Biochemist: One tyrosine on this target stands out. It sits in a target helix, and a whole run of binder side chains gathers around it. The target is a cyclic nucleotide-binding domain-containing protein from Gammaproteobacteria, and the binder is a 74-residue minibinder. Here are the two sequences.

Target: MREGNTMKATGMERVHMLQNVPTFGGINDKVLSHLLSHSRTVEREAGEVIFREGDYTASMFVIEDGEVAIYKQKGGQDCLMVVLGEGECLGEMALFDYMPRSASALAQSDCRLIEITSQNLYDIYKQDMEQFALIQMNLGREIARRLRKADELCVKCPLKADADVKTFRQCQ

Starting design: GEEISKEEIKEINQKLAKIAKEELKKLIKDAPEEQKQIQLDLFAEIVKDGFMTLALLFVINFALIKIYIYLYYN

Co-folded model of the target and the binder:
Amino acid sequence: MREGNTMKATGMERVHMLQNVPTFGGINDKVLSHLLSHSRTVEREAGEVIFREGDYTASMFVIEDGEVAIYKQKGGQDCLMVVLGEGECLGEMALFDYMPRSASALAQSDCRLIEITSQNLYDIYKQDMEQFALIQMNLGREIARRLRKADELCVKCPLKADADVKTFRQCQ
Amino acid sequence: GEEISKEEIKEINQKLAKIAKEELKKLIKDAPEEQKQIQLDLFAEIVKDGFMTLALLFVINFALIKIYIYLYYN
Repeated sequence: MREGNTMKATGMERVHMLQNVPTFGGINDKVLSHLLSHSRTVEREAGEVIFREGDYTASMFVIEDGEVAIYKQKGGQDCLMVVLGEGECLGEMALFDYMPRSASALAQSDCRLIEITSQNLYDIYKQDMEQFALIQMNLGREIARRLRKADELCVKCPLKADADVKTFRQCQ
Repeated sequence: GEEISKEEIKEINQKLAKIAKEELKKLIKDAPEEQKQIQLDLFAEIVKDGFMTLALLFVINFALIKIYIYLYYN
């Protein structure tokens, strides 16, 4: 039996999905098509590990299909932080700081991910410097947004000398 | 406001590239050697191509991430 869909239709859907990720907003089809053709596809069955808290790995991942659960160990117990789905990404900051992974990522369902490495981004620079510059600006903008959000939480929960420490910690 | 000569701009860019390279090396010192080499090679190529503003933005993103991690974890 022959499949009805074509590689072009599937490829354009993957490109459009990437364009909705903050890192790749406004990046043209040609660059993203080339990225996809050279990036690694990672498949995981439900329950399999993508990366563990404490790992020294430096790839970001975009979820192409399925769901990924993010766990963080707290008090010796694994605490579910969030479930990410199609079109969402994880680990994009690891491309720049090479810090141990701050949480574990496990496949909640069978899933397929696009792995993006520092070498993949370097190849974009060689292909199209202006598009690489746009990616760098997107990352800077996203980091700045996260910094502003973190600062706003601290302001909204002021700490007093003998104040309620619970209130401060809940803002985290 | 005075006109800056091409020679003065070249000197400024050379100093900035040297400073930015040393800062990048500090910011990524704990990375695996392969990751360090990728980042240093990329920075060097951007500087060699003359895209000084992009080279600085590239290094600044590493610094911003370090600041974010500090605030997030502390």

Biochemist: The tyrosine is the target's Tyr125. What surrounds it?

Structural biologist: Binder residues Leu42, Glu45, Ile46 and Asp49 from helix 2, Phe51 from the loop, and Leu54 from helix 3. Beyond it, the target's Phe132 and Gln136 meet helix 3, while Tyr98, Asp97 and Ser102 lie towards the other end of the site. The structures and the binding effects we discuss are all computed; they are plausible, but nothing here has been measured.

Biochemist: Start with p.Ile38Phe. Ile38 is in binder helix 2, against the target's Ser118 and Gln119. What does an aromatic ring do there?

Structural biologist: The predicted effect is negative, so the working design stays as it is. Phe38 keeps both contacts and adds the target's Tyr122. Nearby, though, Gln35 loses Ala58, Gln39 loses its hydrogen bond to Ser118, and the backbone of Asp41 loses its hydrogen bond to Tyr122. Perhaps the bulkier ring disturbs its neighbours more than its own new contact repays.

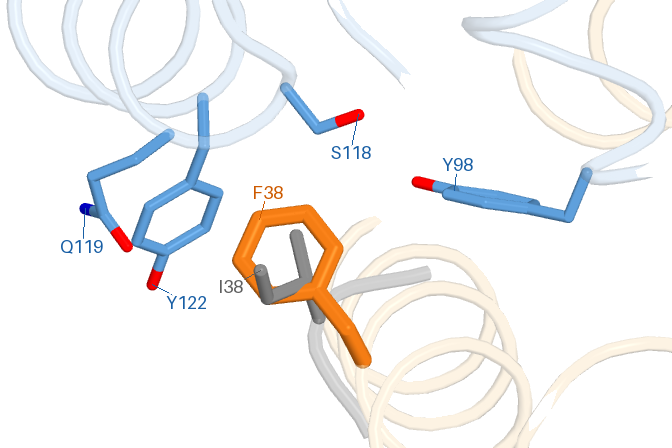
Close-up of p.Ile38Phe with the target's Tyr98, Ser118, Gln119 and Tyr122; the old side chain is gray, the new one orange and the target's residues blue. Each close-up shows one of several predicted models, with close polar atoms joined by dashes; the text goes by what most predictions agree on, which may be fewer bonds.

Biochemist: The next mutant carries two mutations, p.Asp30Val in the loop before helix 2 and p.Ile46Tyr in helix 2. Asp30 only grazes the target's Tyr98, whereas Ile46 rests on Tyr125.

Structural biologist: This mutant is predicted to bind much more weakly, and neither mutation is kept. The model no longer places the binder reliably, so there are no new contacts to read. One possibility is that tyrosine is too large and too polar for isoleucine's place beside Tyr125, but the two mutations came together and the blame can't be divided.

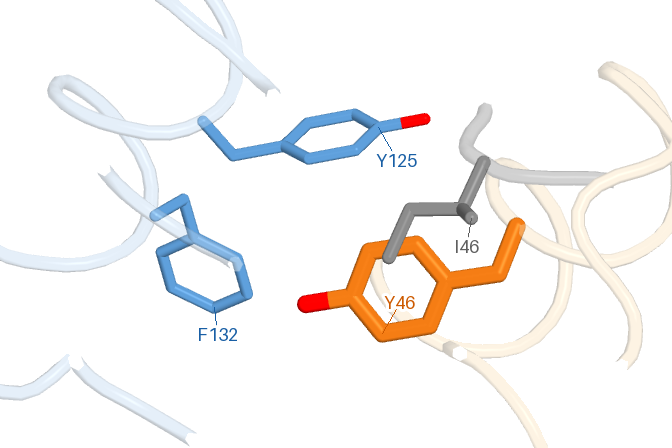
Close-up of p.Ile46Tyr with the target's Tyr125 and Phe132.

Biochemist: Now p.Phe58Tyr, in helix 3. Phe58 lies against the target's Phe132, and the mutation adds just a hydroxyl group.

Structural biologist: It is inferior by the score, and the working design keeps Phe58. Tyr58 still touches Phe132 and also reaches Gln136, while the distant Tyr73 loses its hydrogen bond to the target's Ser102. A likely reason is that the added hydroxyl sits poorly in a greasy contact, although the local contacts alone would not have foretold the loss.

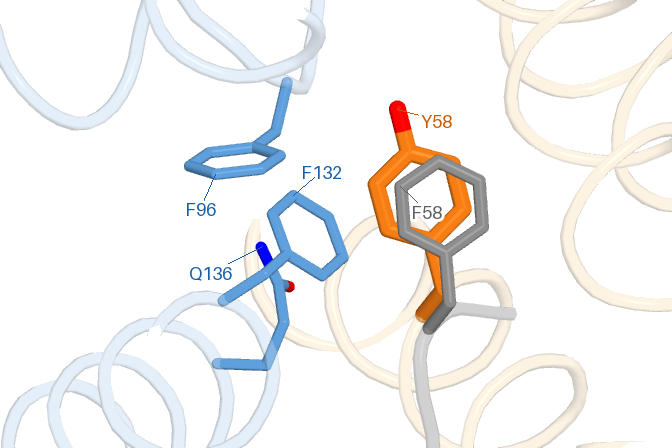
Close-up of p.Phe58Tyr with the target's Phe96, Phe132 and Gln136.

Biochemist: And p.Leu54Gln, also in helix 3? Leu54 touches Tyr125, Met129, Phe132, Ala133 and Gln136 of the target.

Structural biologist: By the model, this mutant is far less likely to bind, and Leu54 stays. The predicted placement of the binder becomes unreliable, so none of those five contacts can be counted on. Glutamine is polar and most of its neighbours here are not, which probably makes it a poor replacement at so central a point.

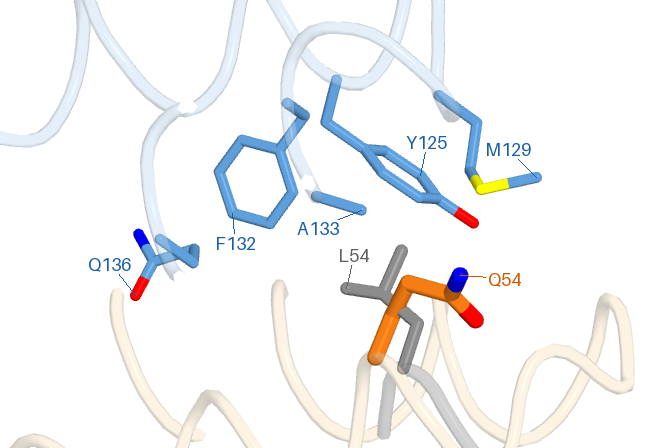
Close-up of p.Leu54Gln with the target's Tyr125, Met129, Phe132, Ala133 and Gln136.

Biochemist: Then p.Ile65Ala, further along helix 3. Ile65 meets the target's Met93, Phe96, Asp97 and Ile143, and alanine is much smaller.

Structural biologist: The predicted effect is positive, and p.Ile65Ala becomes part of the working design. Ala65 holds on to Phe96 alone, while the neighbouring Asn61 now touches Phe96 too. The contacts lost would suggest the opposite result. The smaller side chain may relieve crowding, but the contacts don't show that directly.

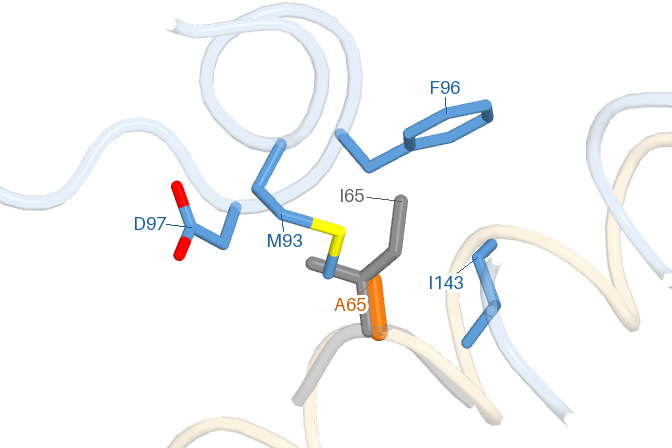
Close-up of p.Ile65Ala with the target's Met93, Phe96, Asp97 and Ile143.

Biochemist: On that new background, take p.Leu42Phe in helix 2 together with p.Ile69Arg in helix 3. Leu42 sits among the target's Tyr122, Tyr125 and Phe132; Ile69 lies against Asp97.

Structural biologist: The pair is predicted to bind more weakly, so neither mutation is carried forward. Phe42 keeps all three of leucine's contacts, and Arg69 forms a salt bridge with Asp97 and touches Met99. Gln39 gains contacts with Tyr98 and Tyr122, but Ile38 lets go of Ser118 and Gln119, and Asp41 of Tyr122. The new charge pairing looks sensible, so the cost may lie with the larger ring, though this mutant can't separate the two.

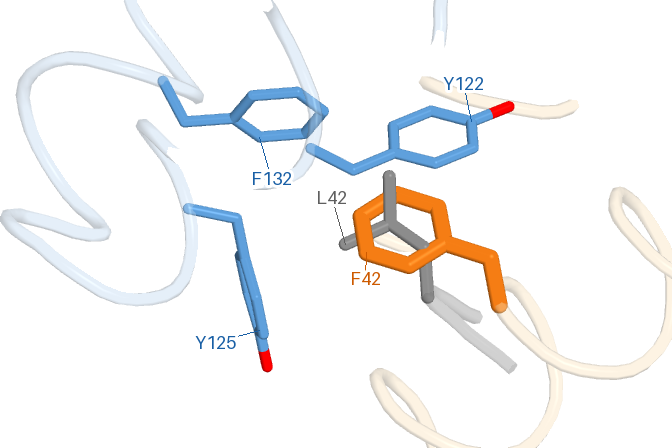
Close-up of p.Leu42Phe, from the mutant that also carries p.Ile69Arg, with the target's Tyr122, Tyr125 and Phe132.

Biochemist: What about p.Leu42Phe combined with p.Phe58Tyr?

Structural biologist: This one is much inferior by the score, and both positions revert. Phe42 again touches the same three aromatic residues, and Tyr58 again adds Gln136 to Phe132. Glu45 even gains a salt bridge with the target's Lys126. Against that, Ile38 loses Ser118 and Gln119, and Gln39 loses its hydrogen bond to Ser118. Perhaps the added bulk and the added hydroxyl both cost something, but their shares are unknown.

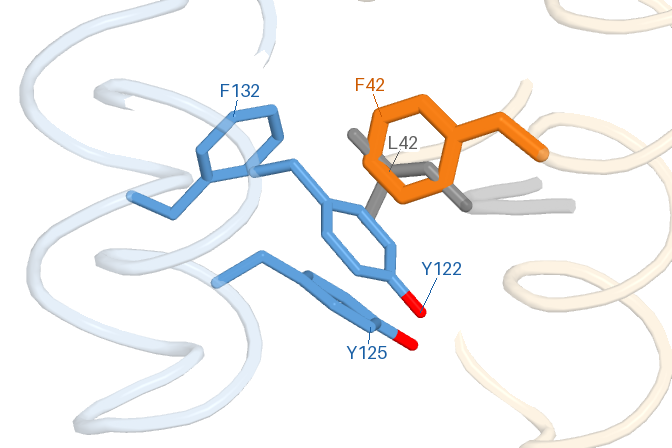
Close-up of p.Leu42Phe, from the mutant that also carries p.Phe58Tyr, with the target's Tyr122, Tyr125 and Phe132.

Biochemist: So consider p.Leu42Phe by itself.

Structural biologist: Alone, it is predicted to bind far more weakly, and Leu42 remains. The ring touches Tyr122, Tyr125 and Phe132 just as leucine does. Around it, Ile38 loses Ser118, Gln39 exchanges its hydrogen bond to Ser118 for one to Tyr122, and Asp41 loses Tyr122. The simplest inference is that phenylalanine is too big here and unsettles its neighbours. Its drop is also larger than when Arg69 is present, a hint, no more, that the arginine helps.

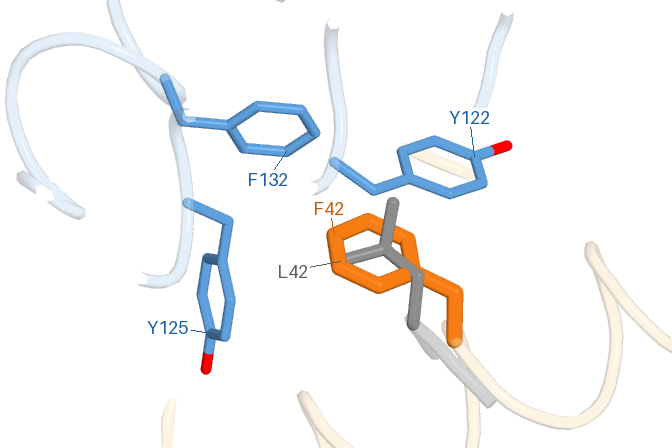
Close-up of p.Leu42Phe as a single mutation with the target's Tyr122, Tyr125 and Phe132.

Biochemist: Next, p.Phe62Ile in helix 3, where Phe62 faces the target's Phe96.

Structural biologist: The predicted effect is negative, and Phe62 is retained. Ile62 still touches Phe96, and Lys66 picks up Asp97. Elsewhere, Ile38 loses Gln119, Gln39 its hydrogen bond to Ser118, and Phe58 its contact with Phe132. Losing an aromatic partner for Phe96 may account for part of this.

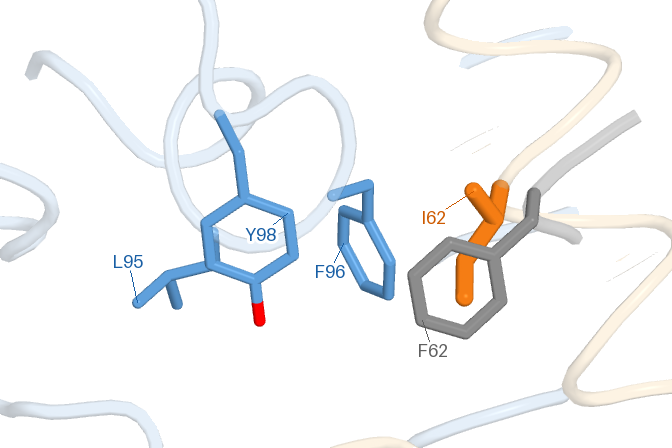
Close-up of p.Phe62Ile with the target's Leu95, Phe96 and Tyr98.

Biochemist: Another double mutant: p.Gln35Asp at the start of helix 2, with p.Ile69Arg in helix 3. Gln35 touches Ala58 and Tyr98 of the target, and Ile69 touches Asp97.

Structural biologist: It is superior by the score, and both mutations enter the working design beside Ala65. Asp35 hydrogen-bonds to Tyr98 and Ser118, giving up Ala58. Arg69 makes a salt bridge with Asp97, hydrogen-bonds to the backbone of Pro100 and touches Met99. A positive side chain facing the target's acidic Asp97 is a plausible source of the gain, but the pair alone doesn't say which mutation matters.

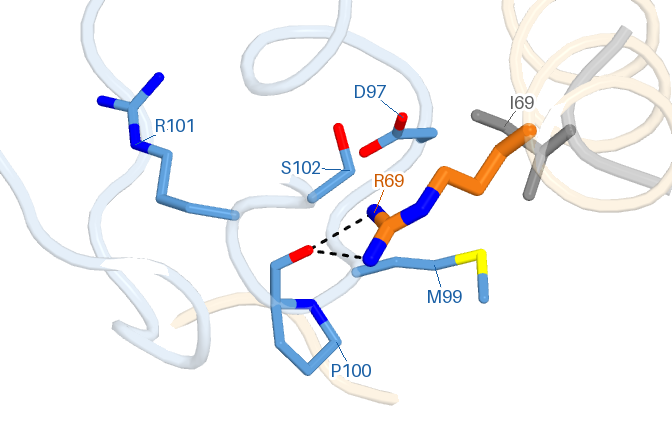
Close-up of p.Ile69Arg, from the mutant that also carries p.Gln35Asp, with the target's Asp97, Met99, Pro100, Arg101 and Ser102.

Biochemist: With those in place, take p.Ile28Leu in helix 1 and p.Ile38Phe in helix 2. Ile28 touches Tyr98, and Ile38 now reaches Tyr122 as well as Ser118 and Gln119.

Structural biologist: This mutant is less likely to bind, by the model, and neither mutation is kept. Both new side chains repeat the old contacts exactly. The losses are around them: Pro32 leaves Tyr98, Asp35 drops its hydrogen bond to Ser118, and Asp41 leaves Tyr122. The ring at 38 may again be too bulky for its surroundings.

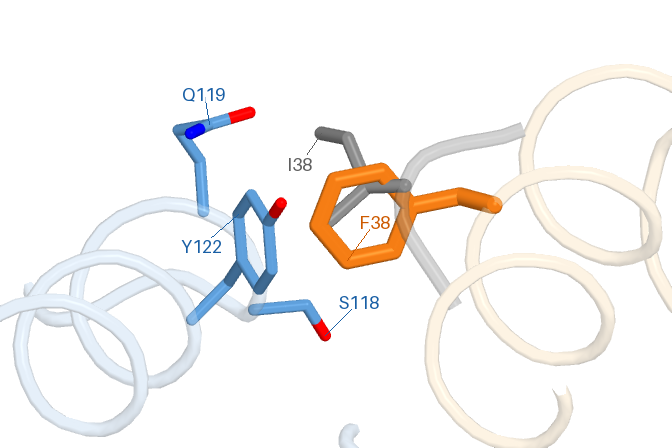
Close-up of p.Ile38Phe, from the mutant that also carries p.Ile28Leu, with the target's Ser118, Gln119 and Tyr122.

Biochemist: And p.Ile38Phe with p.Lys66Arg? Lys66, in helix 3, hydrogen-bonds to the backbone of Asp97 and touches Asp97 and Met99.

Structural biologist: The combination is predicted to bind much more weakly, so the working design is unchanged. Phe38 keeps its three contacts, but Arg66 keeps only Met99. The same losses appear at Pro32, Asp35 and Asp41, despite a new salt bridge from Glu45 to Lys126. The bulk at 38 is a fair suspect; arginine's part is unclear from this mutant.

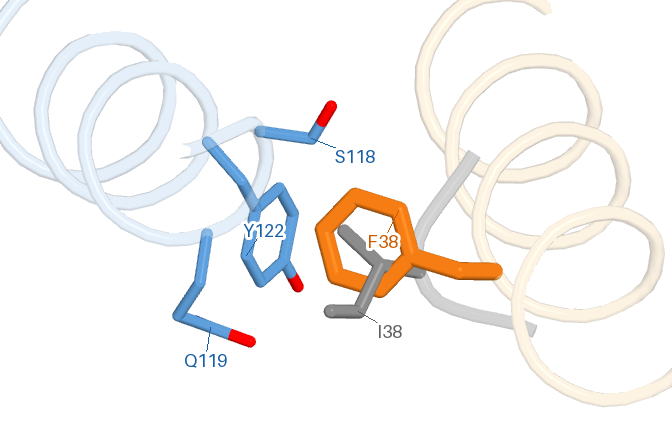
Close-up of p.Ile38Phe, from the mutant that also carries p.Lys66Arg, with the target's Ser118, Gln119 and Tyr122.

Biochemist: Look at p.Tyr73Leu, near the binder's C-terminal end. In the working design, Tyr73 has no steady contact with the target.

Structural biologist: The predicted effect is neutral, and Tyr73 stays. Leu73 does touch Ser102, but an oily side chain probably gains little from a small polar one.

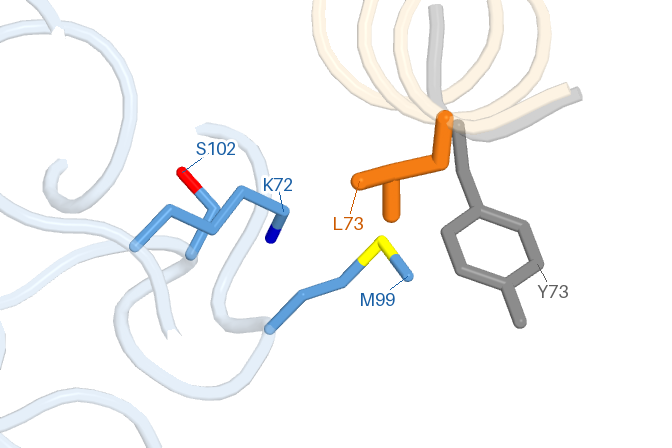
Close-up of p.Tyr73Leu with the target's Lys72, Met99 and Ser102.

Biochemist: What if position 69 goes back, as p.Arg69Ile, with Asp35 left in place?

Structural biologist: That is inferior by the score, and Arg69 is kept. Ile69 still touches Asp97 and Met99, but the salt bridge and the hydrogen bond to the backbone of Pro100 disappear, and Gln39 loses Tyr98. This isolates the arginine: its charge appears to be useful next to Asp97, at least with Asp35 present.

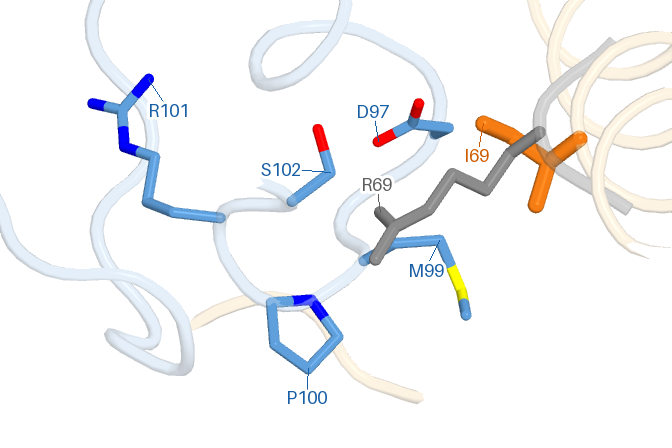
Close-up of p.Arg69Ile with the target's Asp97, Met99, Pro100, Arg101 and Ser102.

Biochemist: And p.Lys66Arg on its own?

Structural biologist: No real difference is predicted, and Lys66 remains. Arg66 keeps the hydrogen bond to the backbone of Asp97 and the contacts with Asp97 and Met99. Both side chains are long and positively charged, which fits the even result.

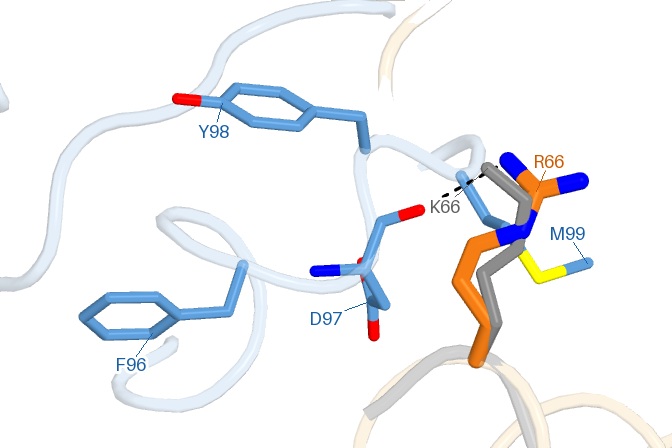
Close-up of p.Lys66Arg with the target's Phe96, Asp97, Tyr98 and Met99.

Biochemist: Now p.Ile28Leu joined with p.Tyr73Leu.

Structural biologist: By the model, this mutant is about as likely to bind as the working design, which stands. Leu28 keeps Tyr98, Leu73 merely grazes Lys72 and Ser102, and Gln39 loses its hydrogen bond to Ser118. Isoleucine and leucine are similar in size and greasiness, so a level outcome is unsurprising.

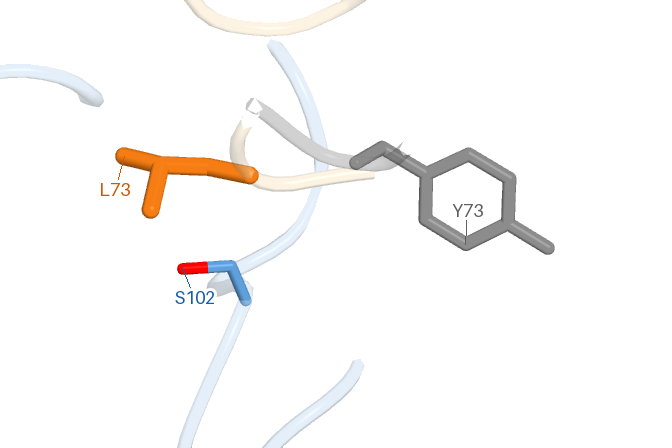
Close-up of p.Tyr73Leu, from the mutant that also carries p.Ile28Leu, with the target's Ser102.

Biochemist: Then p.Leu42Pro, at the helix 2 position between Tyr122, Tyr125 and Phe132.

Structural biologist: It is predicted to bind far more weakly, and Leu42 stays. The binder can't be placed with confidence, so leucine's three contacts have no dependable replacement. Proline tends to break helices, which is the likeliest explanation.

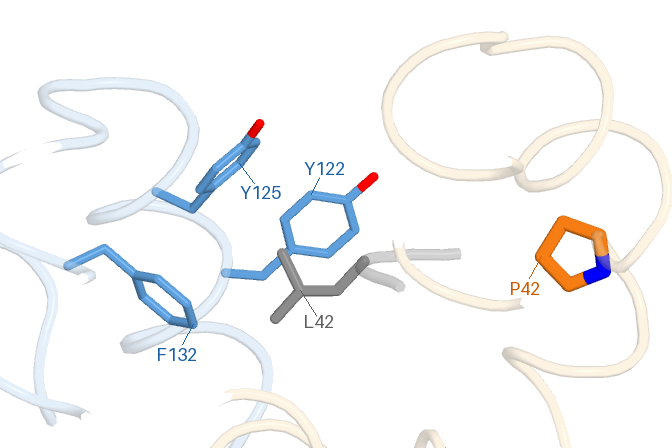
Close-up of p.Leu42Pro, laid onto the earlier design's pose, with the target's Tyr122, Tyr125 and Phe132.

Biochemist: Which design comes out on top?

Structural biologist: The one carrying p.Gln35Asp, p.Ile65Ala and p.Ile69Arg. It is predicted to bind far more tightly than the starting design.

Final design: GEEISKEEIKEINQKLAKIAKEELKKLIKDAPEEDKQIQLDLFAEIVKDGFMTLALLFVINFALAKIYRYLYYN

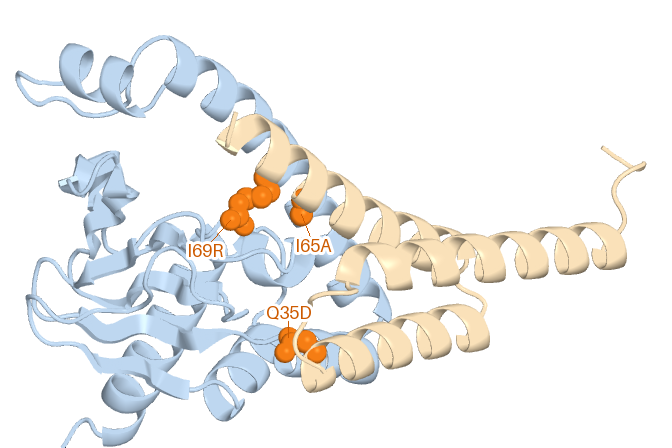
The whole final complex, with the target pale blue, the binder pale orange and the side chains that differ from the start shown as orange spheres.

Biochemist: So what does this target want from a binder?

Structural biologist: The predictions favor a greasy centre with charged and polar groups around it. Leu42 and Leu54 carry that centre, against Tyr122, Tyr125, Met129 and Phe132. Position 42 wants leucine rather than a larger ring or a proline, and 54 wants a nonpolar side chain rather than glutamine. Phe58 and Phe62 are best left as plain aromatics.

Biochemist: And around the centre?

Structural biologist: Position 38 favors isoleucine; phenylalanine goes with a worse prediction every time, though only once by itself. At 65, small alanine is preferred to isoleucine. Near Asp97, a positive charge at 69 is favored, and at 66 lysine and arginine serve equally well. Asp35 makes promising hydrogen bonds to Tyr98 and Ser118, but its own contribution was never separated from that of Arg69. Positions 28 and 73 tolerate leucine. Above all, avoid extra bulk at 38 and 42, polar groups in the greasy centre and anything that breaks helix 2. Contact lists alone can mislead: Phe42 keeps every contact leucine makes and still fares far worse, while Ala65 gives up several and fares better.